# Mutating an antibody Fv against Gyc89Da

The target is soluble guanylate cyclase 89Da (Gyc89Da) from Drosophila melanogaster.

Target sequence (residues written without a prefix): MYGMLYESVQHYVQEEYGVDIWRKVCHIIDCKHNSFKTHQIYPDKLMPDIAEALSACTGESFDFCMNFFGRCFVRFFSNFGYDKMIRSTGRYFCDFLQSIDNIHLIMRFTYPKMKSPSMQLTNMDDNGAVILYRSSRTGMSKYLIGQMTEVAREFYGLEIKAYVIESQNDISGGTAGPIKLTDGPLTVIVKYRLDFD

Starting Fv (heavy chain H: and light chain L:, each numbered sequentially): VH: EVQLVESGGGLVQPGGSLRLSCAASGFTFSKYWMHWLRQVPGKGPVWVSRIYSDGKRTNYADSVRGRFTISRDNANNTLFLQMNSLRADDTALYFCARAYRGHWYFDYWGQGTPVTVSS VL: EIVLTQSPVTLSVSPGERVTLSCRASQSVDSYLAWYQQKLGQGPRLLIYGASTKATDIPARFSGSGSETEFTLTISSLQSEDFAVYYCQQYDYWPYTFGQGTKLEIK

A model of the two together, with the target as the first chain:
Amino acid sequence: MYGMLYESVQHYVQEEYGVDIWRKVCHIIDCKHNSFKTHQIYPDKLMPDIAEALSACTGESFDFCMNFFGRCFVRFFSNFGYDKMIRSTGRYFCDFLQSIDNIHLIMRFTYPKMKSPSMQLTNMDDNGAVILYRSSRTGMSKYLIGQMTEVAREFYGLEIKAYVIESQNDISGGTAGPIKLTDGPLTVIVKYRLDFD
Amino acid sequence: EVQLVESGGGLVQPGGSLRLSCAASGFTFSKYWMHWLRQVPGKGPVWVSRIYSDGKRTNYADSVRGRFTISRDNANNTLFLQMNSLRADDTALYFCARAYRGHWYFDYWGQGTPVTVSS
Amino acid sequence: EIVLTQSPVTLSVSPGERVTLSCRASQSVDSYLAWYQQKLGQGPRLLIYGASTKATDIPARFSGSGSETEFTLTISSLQSEDFAVYYCQQYDYWPYTFGQGTKLEIK
């Protein structure tokens, strides 16, 4: 994953839990970085490792930490101008949902080694939506739920409940225990239900 | 002058309920994380629950999860602990304590309110 | 969970004496250790955090030292108001825990 994702985690962990918590997390995971470089690739394993360490230091669940990290990335968007990109997709949250794959294509101009998921809006009604997610990464469901929930709230003033309704080839589906992030040959397929309030 | 004053403790039967209150004054309540701790005489304090500054996120010790509910009213500078399904081993002196956001030590504590759970 | 063991359990001393209280952690807590004073009928009072940093309005006679697993609280010249129970607390790893206390009483 690009350093931009880890910069967001560092920034908001320090703001929310304090600088001492971040130092402890870095000691646990043996992280030698004083800061992350925005355009540098870091191991995907680092994200769940940080979540596990943060859980050990604060008592927050692993799933909460992953959800929080998804929200951190969305809050971090203004530092890179992506808040303007999201607002340009349309008036309604479903306009954004239909545009996610195009947003990822635009981001690859700046981040050419980015491995983005495919995200397709398959159903929509007055009460919500269904997203079909395809990726080479496992264990990302809580992170993605955090991202979608925060975009809805921050950019559209919409409270949503997001959850998994079907999954294939995903290891744990965001349950308790260690998450393995792998670049296996299998495609992870997940259906998310988004209930609108 | 910083003050934290607990109230609502008392004698209750097992399975009963109590609601503790903590009145805060002399500081900007909304800048602080608030905690409940409890202490059995002759032993050190034990952490029970915390609520973050905005009142939305909470965390609980495993021994009380599902039975106790922490809440806060930032408009009236008051912290609460709703205790349900009380057990004999919940018997203790209960303290409210504050921590400045981002701090994991408690820079001010109340005087405590006693809770006794017995038949 | 990290266990903090304080020694001695009780210490009988006279005013004016130098007092040293010990706290031992079951594993390293780096310097993430706090000290509290608790008088009868009162809540604990923060004295030291970060192993050695005095809290606001704490008298100069109080000092903390140590790291990793071994920590001490020193009172350089004991005053009559210093008779109380003293607790250490670690905040390195969840759950954050307290020692069992050292009672400081008049000889």

Every structure and outcome here comes from computational prediction, with nothing measured in a lab.

Trial 1. H:W33 in CDR-H1 rests on Y17. H:W104 in CDR-H3 packs against Y17, I21 and T58 and hydrogen-bonds to the Y17 backbone. L:W94 in CDR-L3 covers T58 and G59 and shares a backbone hydrogen bond with A56. True or false: with H:W33V, H:W104L and L:W94N, the Fv no longer binds as well as the starting sequence. Prediction: True, it binds far less well. No reliable pose emerges, plausibly because smaller side chains cannot replace the broad tryptophan rings. The starting Fv remains the parent sequence.

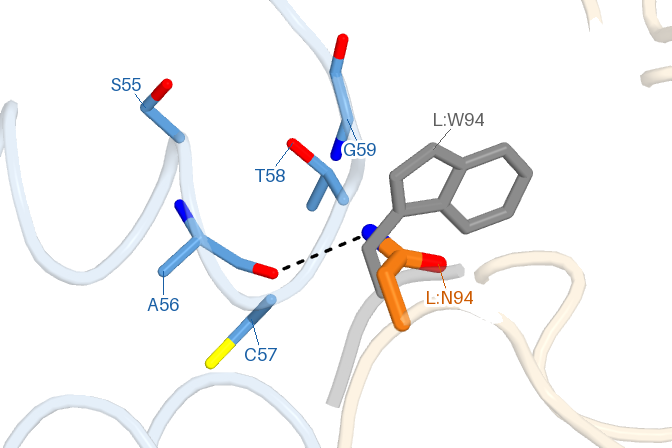
L:W94N beside target residues S55 to G59, with the old side chain gray, the new one orange and the target blue. Each close-up shows one of several predicted models, with close polar atoms joined by dashes; some don't hold up in repeat predictions, and the text doesn't count them.

Trial 2. H:R101 in CDR-H3 grazes E15 and E16, while H:K56 in CDR-H2 and L:K54 in CDR-L2 make no lasting target contact. Would H:K56T, H:R101K and L:K54R disrupt binding? Prediction: No, binding looks undisturbed. H:K101 brushes the same glutamates and the other two stay unengaged, which probably explains the tolerance. The parent sequence is unchanged.

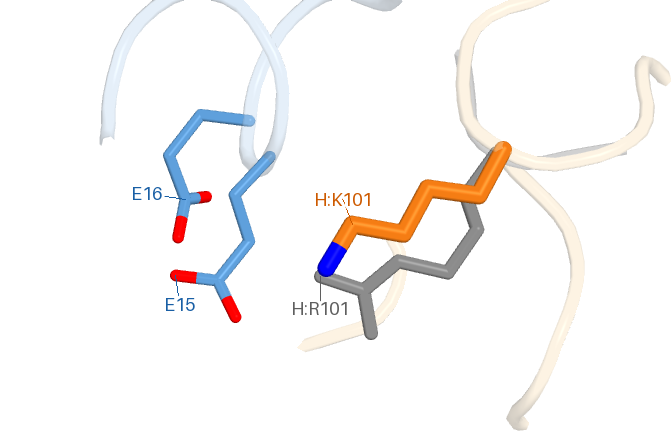
H:R101K with target residues E15 and E16.

Trial 3. H:N59 in CDR-H2 hydrogen-bonds to the G59 backbone, and H:W33 and H:W104 both lean on Y17. How should the variant with H:W33Y, H:N59Q and H:W104E rank against the parent sequence in binding? Prediction: Far below it. The Fv cannot be placed with confidence. A carboxylate is probably a poor partner for the nonpolar surfaces of Y17 and I21, though the three effects cannot be separated. All are dropped.

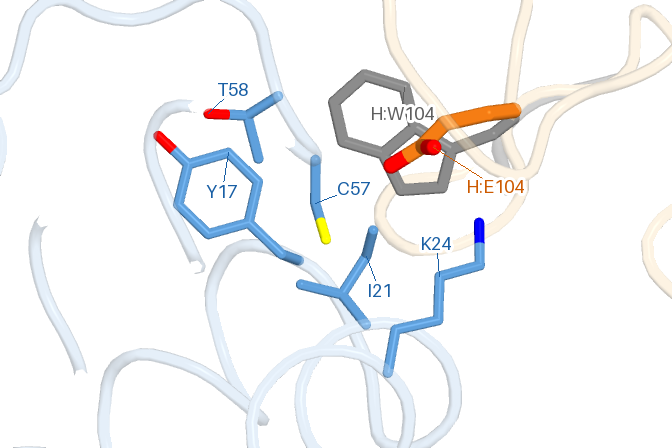
H:W104E with target residues Y17, I21, K24, C57 and T58.

Trial 4. H:A99 in CDR-H3 and L:K54 have no stable target partner, and H:R101 only skims E15 and E16. Statement: H:A99V, H:R101K and L:K54R would impair recognition of the target. True? Prediction: Not true; recognition would improve. H:K101 now packs against E16, although L:Y96 loses its packing on C57. The other two mutations appear in trial 2 without benefit, so the valine may be helping indirectly, perhaps by bracing CDR-H3. All three enter the parent sequence.

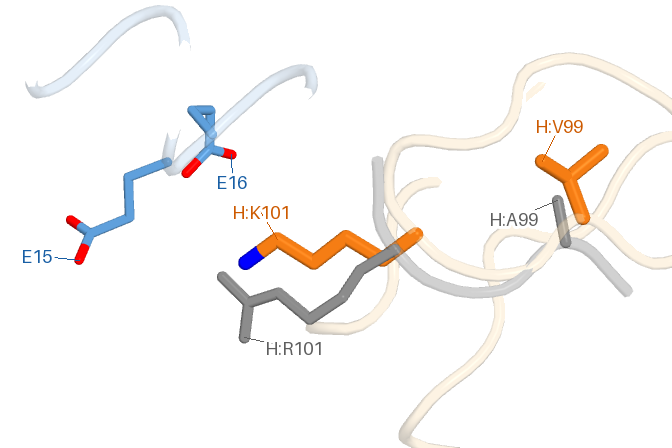
H:R101K and H:A99V with target residues E15 and E16.

Trial 5. H:S53 in CDR-H2, H:V99 in CDR-H3 and L:D30 in CDR-L1 all lack persistent target contacts. True or false: with H:S53T, H:V99A and L:D30E, the Fv no longer binds as well as the parent sequence. Prediction: True, it binds less well. L:E30 packs against and hydrogen-bonds to target H27, and other contacts appear, including a hydrogen bond from L:Y96 to K24. However, E60 loses its salt bridge with H:R50 and its hydrogen bond with H:N59. These losses, or removal of the valine, may outweigh the gains. None of the mutations is kept.

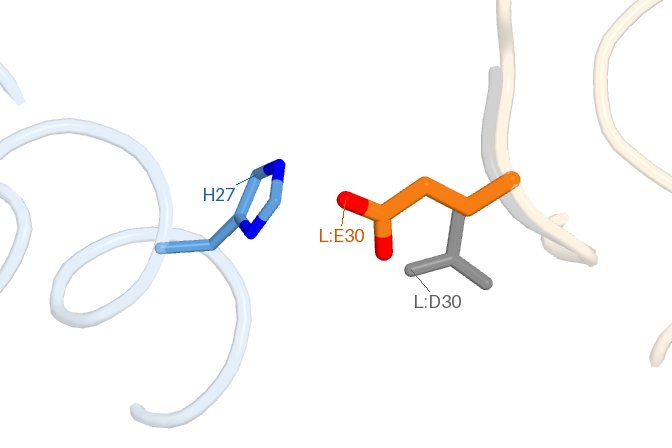
L:D30E with target residue H27.

Trial 6. Neither H:D54 in CDR-H2 nor H:V99 steadily touches the target. Would H:D54S and H:V99I disrupt binding? Prediction: Yes, binding is weakened. The new side chains also stay off the target. Contacts gained elsewhere, such as L:Y32 against R23, do not explain the decline. Isoleucine may be too bulky at the base of CDR-H3, but it is not tested alone. The parent sequence stands.

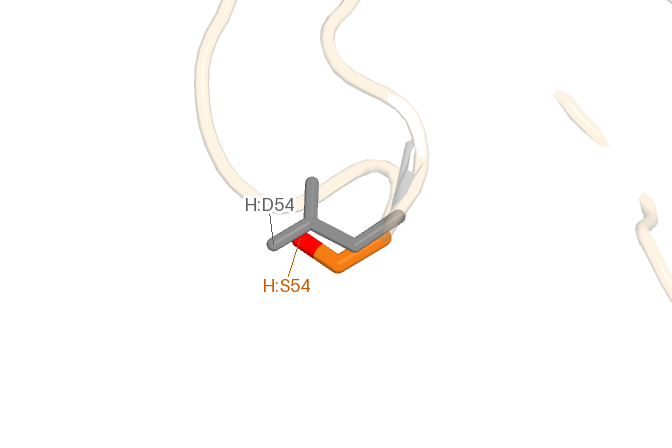
H:D54S, with no target residue near enough to draw.

Trial 7. H:H35 in CDR-H1, like H:D54, has no regular contact with the target. How should the variant with H:H35Y and H:D54S rank against the parent sequence in binding? Prediction: Level with it. Neither replacement engages the target, and new contacts elsewhere, including a salt bridge from L:D92 to K24, bring no net gain. Tolerance of H:D54S here makes H:V99I the likelier problem in trial 6. Neither mutation is adopted.

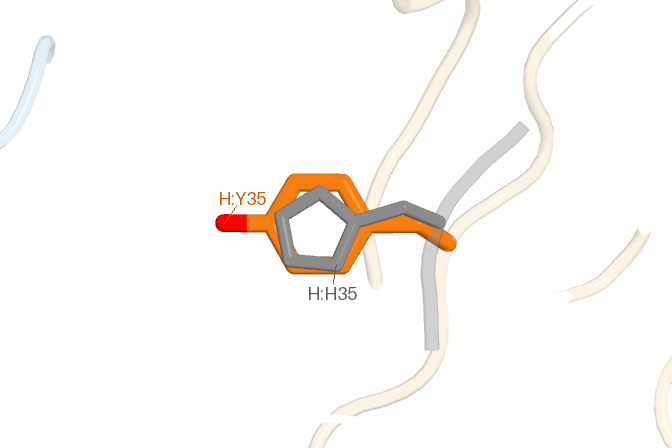
H:H35Y, with no target residue within drawing range.

Trial 8. L:Y93 in CDR-L3 lies against I28. H:T58 in CDR-H2, H:V99, L:G50 in CDR-L2 and L:Q89 in CDR-L3 make no sustained target contact. Statement: H:T58I, H:V99T, L:G50K, L:Q89L and L:Y93F would impair recognition. True? Prediction: Not true; recognition would improve. L:K50 forms a salt bridge with D20, a plausible contributor, although no single mutation can take the credit. L:F93 still meets I28, suggesting that the hydroxyl is dispensable, and H:T99 preserves valine's small branched shape. All five join the parent sequence.

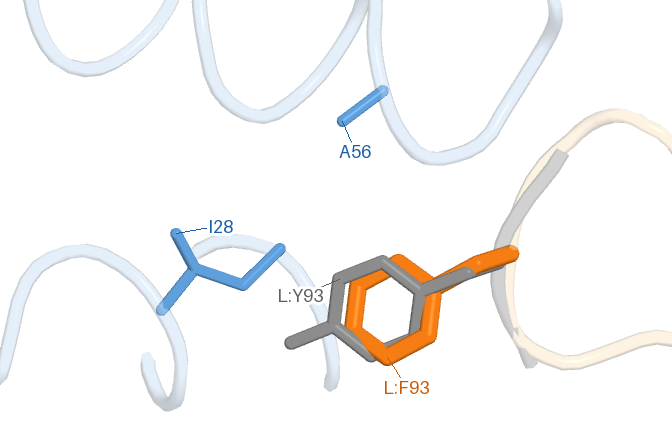
L:Y93F with target residues I28 and A56.

Trial 9. H:K31 in CDR-H1 and H:D54 have no consistent partner on the target. True or false: with H:K31S and H:D54S, the Fv no longer binds as well as the parent sequence. Prediction: False; it binds about as well. The serines are likewise unengaged, while L:K50 comes close to the similarly charged R23. The two removed charges seem unimportant as a pair. The parent sequence stays.

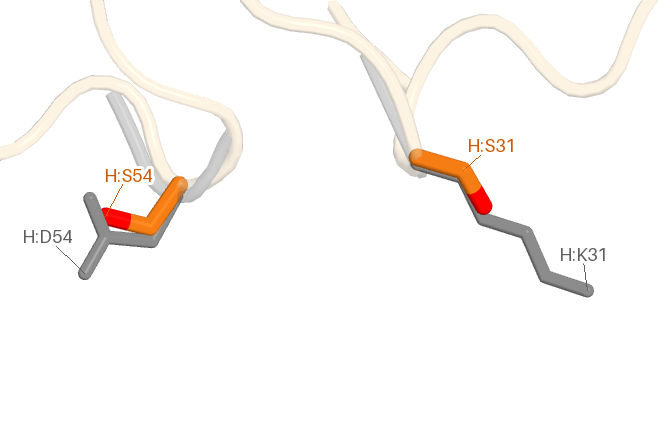
H:K31S and H:D54S, with no target residue close enough to show.

Trial 10. L:Y96 in CDR-L3 hydrogen-bonds to the backbone of C57, in a target helix. Would L:Y96W disrupt binding? Prediction: Yes, binding is severely disrupted. The tryptophan loses that bond and only grazes C57. K24 loses its packing with L:Y32 and its hydrogen bond to the L:Y91 backbone, and meets L:D92 and L:F93 instead. The larger ring, which lacks tyrosine's hydroxyl, probably disturbs the fit around K24. The tyrosine is retained.

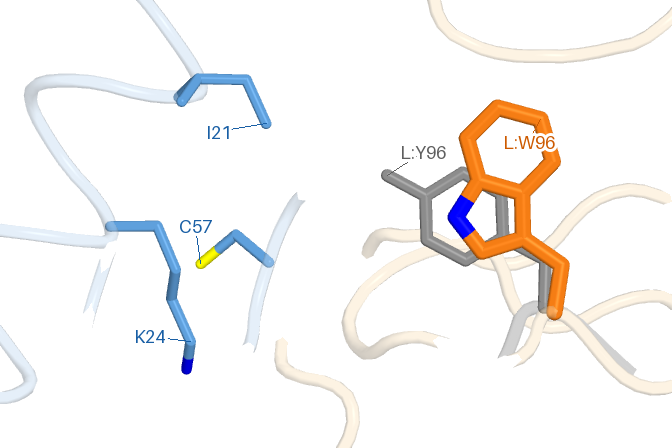
L:Y96W with target residues I21, K24 and C57.

Trial 11. Neither H:K31 nor L:L89 maintains contact with the target. How should the variant with H:K31S and L:L89F rank against the parent sequence in binding? Prediction: Above it. The contacts do not show why: neither new residue engages the target, and L:K50 again approaches R23. Since H:K31S brings no gain alongside H:D54S in trial 9, the phenylalanine is the likelier cause, perhaps through better packing between the antibody chains. Both mutations are carried forward.

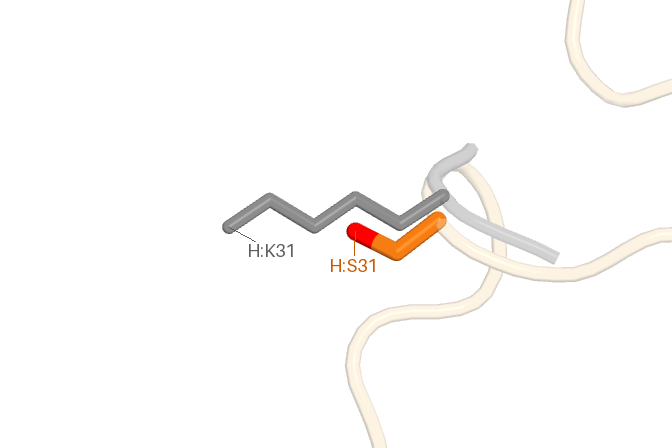
H:K31S, with no target residue near enough to appear.

Trial 12. H:Y52 in CDR-H2 packs against Y17 and hydrogen-bonds to E60, while L:Y96 bonds to the C57 backbone. Statement: H:Y52R and L:Y96D would impair recognition. True? Prediction: True, recognition would be greatly impaired. No dependable pose is found. Charged replacements probably sacrifice ring packing and are costly to bury. L:Y96 is already sensitive in trial 10, so the share due to H:Y52R is unknown. Both are discarded.

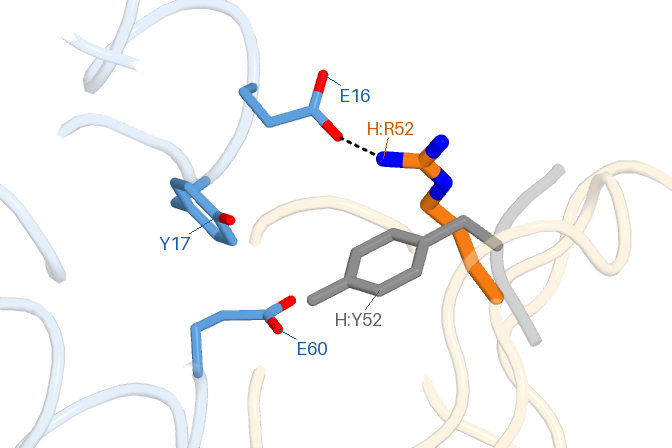
H:Y52R with target residues E16, Y17 and E60.

Trial 13. H:S31, H:I58 and L:F89 form no stable target contacts. True or false: with H:S31K, H:I58T and L:F89L, the Fv no longer binds as well as the parent sequence. Prediction: True, it binds less well. The restored residues stay off the target, and a hydrogen bond gained between H:R57 and Y17 does not account for the drop. The variant undoes trial 11 and part of trial 8, which suggests lost support within the Fv. The parent sequence is kept.

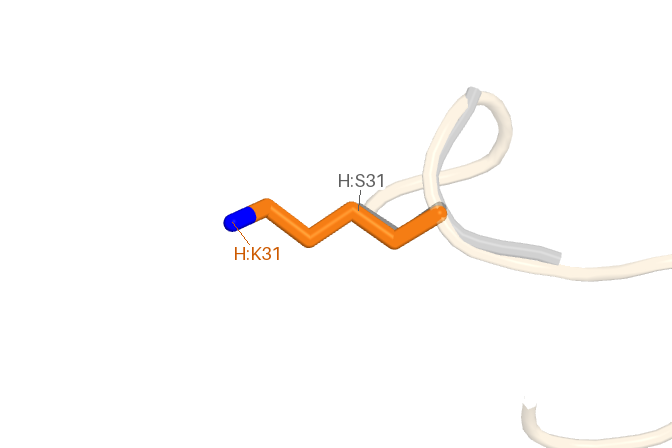
H:S31K, with no target residue close enough to draw.

Trial 14. H:W104 sits against Y17, I21 and T58 and hydrogen-bonds to the Y17 backbone. Would H:W104R disrupt binding? Prediction: Yes, binding is weakened. Arginine keeps only the I21 contact. H:K101 also loses its packing on E16, and L:Y32 on D20 and K24. A flexible, charged side chain apparently cannot fill the site as the rigid indole does. The tryptophan stays.

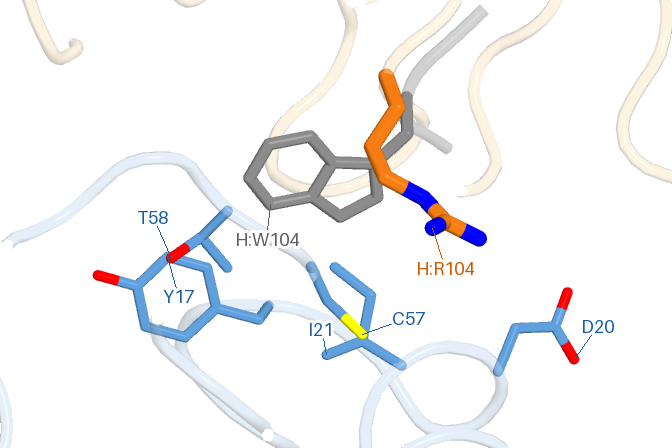
H:W104R with target residues Y17, D20, I21, C57 and T58.

The best design comes from trial 11 and is predicted to bind far better than the starting Fv, with a confidently modelled interface. It carries H:K31S, H:T58I, H:A99T, H:R101K, L:G50K, L:K54R, L:Q89F and L:Y93F.

Final sequence: VH: EVQLVESGGGLVQPGGSLRLSCAASGFTFSSYWMHWLRQVPGKGPVWVSRIYSDGKRINYADSVRGRFTISRDNANNTLFLQMNSLRADDTALYFCARTYKGHWYFDYWGQGTPVTVSS VL: EIVLTQSPVTLSVSPGERVTLSCRASQSVDSYLAWYQQKLGQGPRLLIYKASTRATDIPARFSGSGSETEFTLTISSLQSEDFAVYYCFQYDFWPYTFGQGTKLEIK

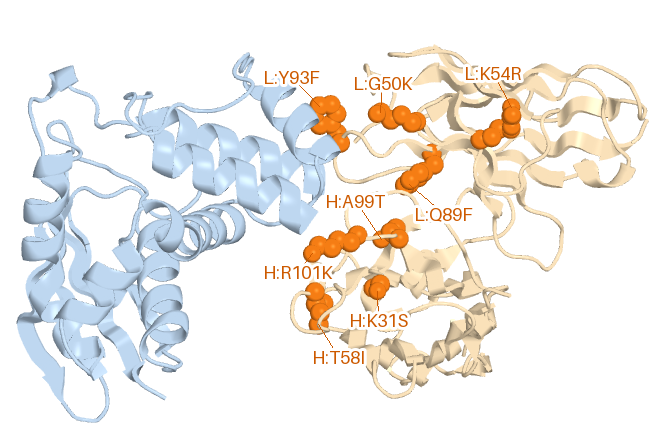
The final complex, with the target pale blue, the Fv pale orange and side chains that differ from the start as orange spheres.

Against this target, the predictions favor an aromatic core: H:W33, H:Y52 and H:W104 around Y17, L:Y32 on D20 and K24, L:F93 on I28, and L:W94 and L:Y96 along A56 to G59. Single mutations support tryptophan at H:104 and tyrosine at L:96 most directly, and both residues hydrogen-bond to the target backbone.

Around that core, they favor basic and polar partners for the target's acids: H:R50, H:R57 and H:N59 at E60, H:R57 and H:K101 at E16, and L:K50 at D20 despite the nearby R23. More tentatively, they favor valine or threonine at H:99 and phenylalanine at L:89, behind the contact surface. They argue against replacing the core aromatics with small or charged residues, enlarging L:Y96, or trading the bonds to E60 for extra contacts elsewhere.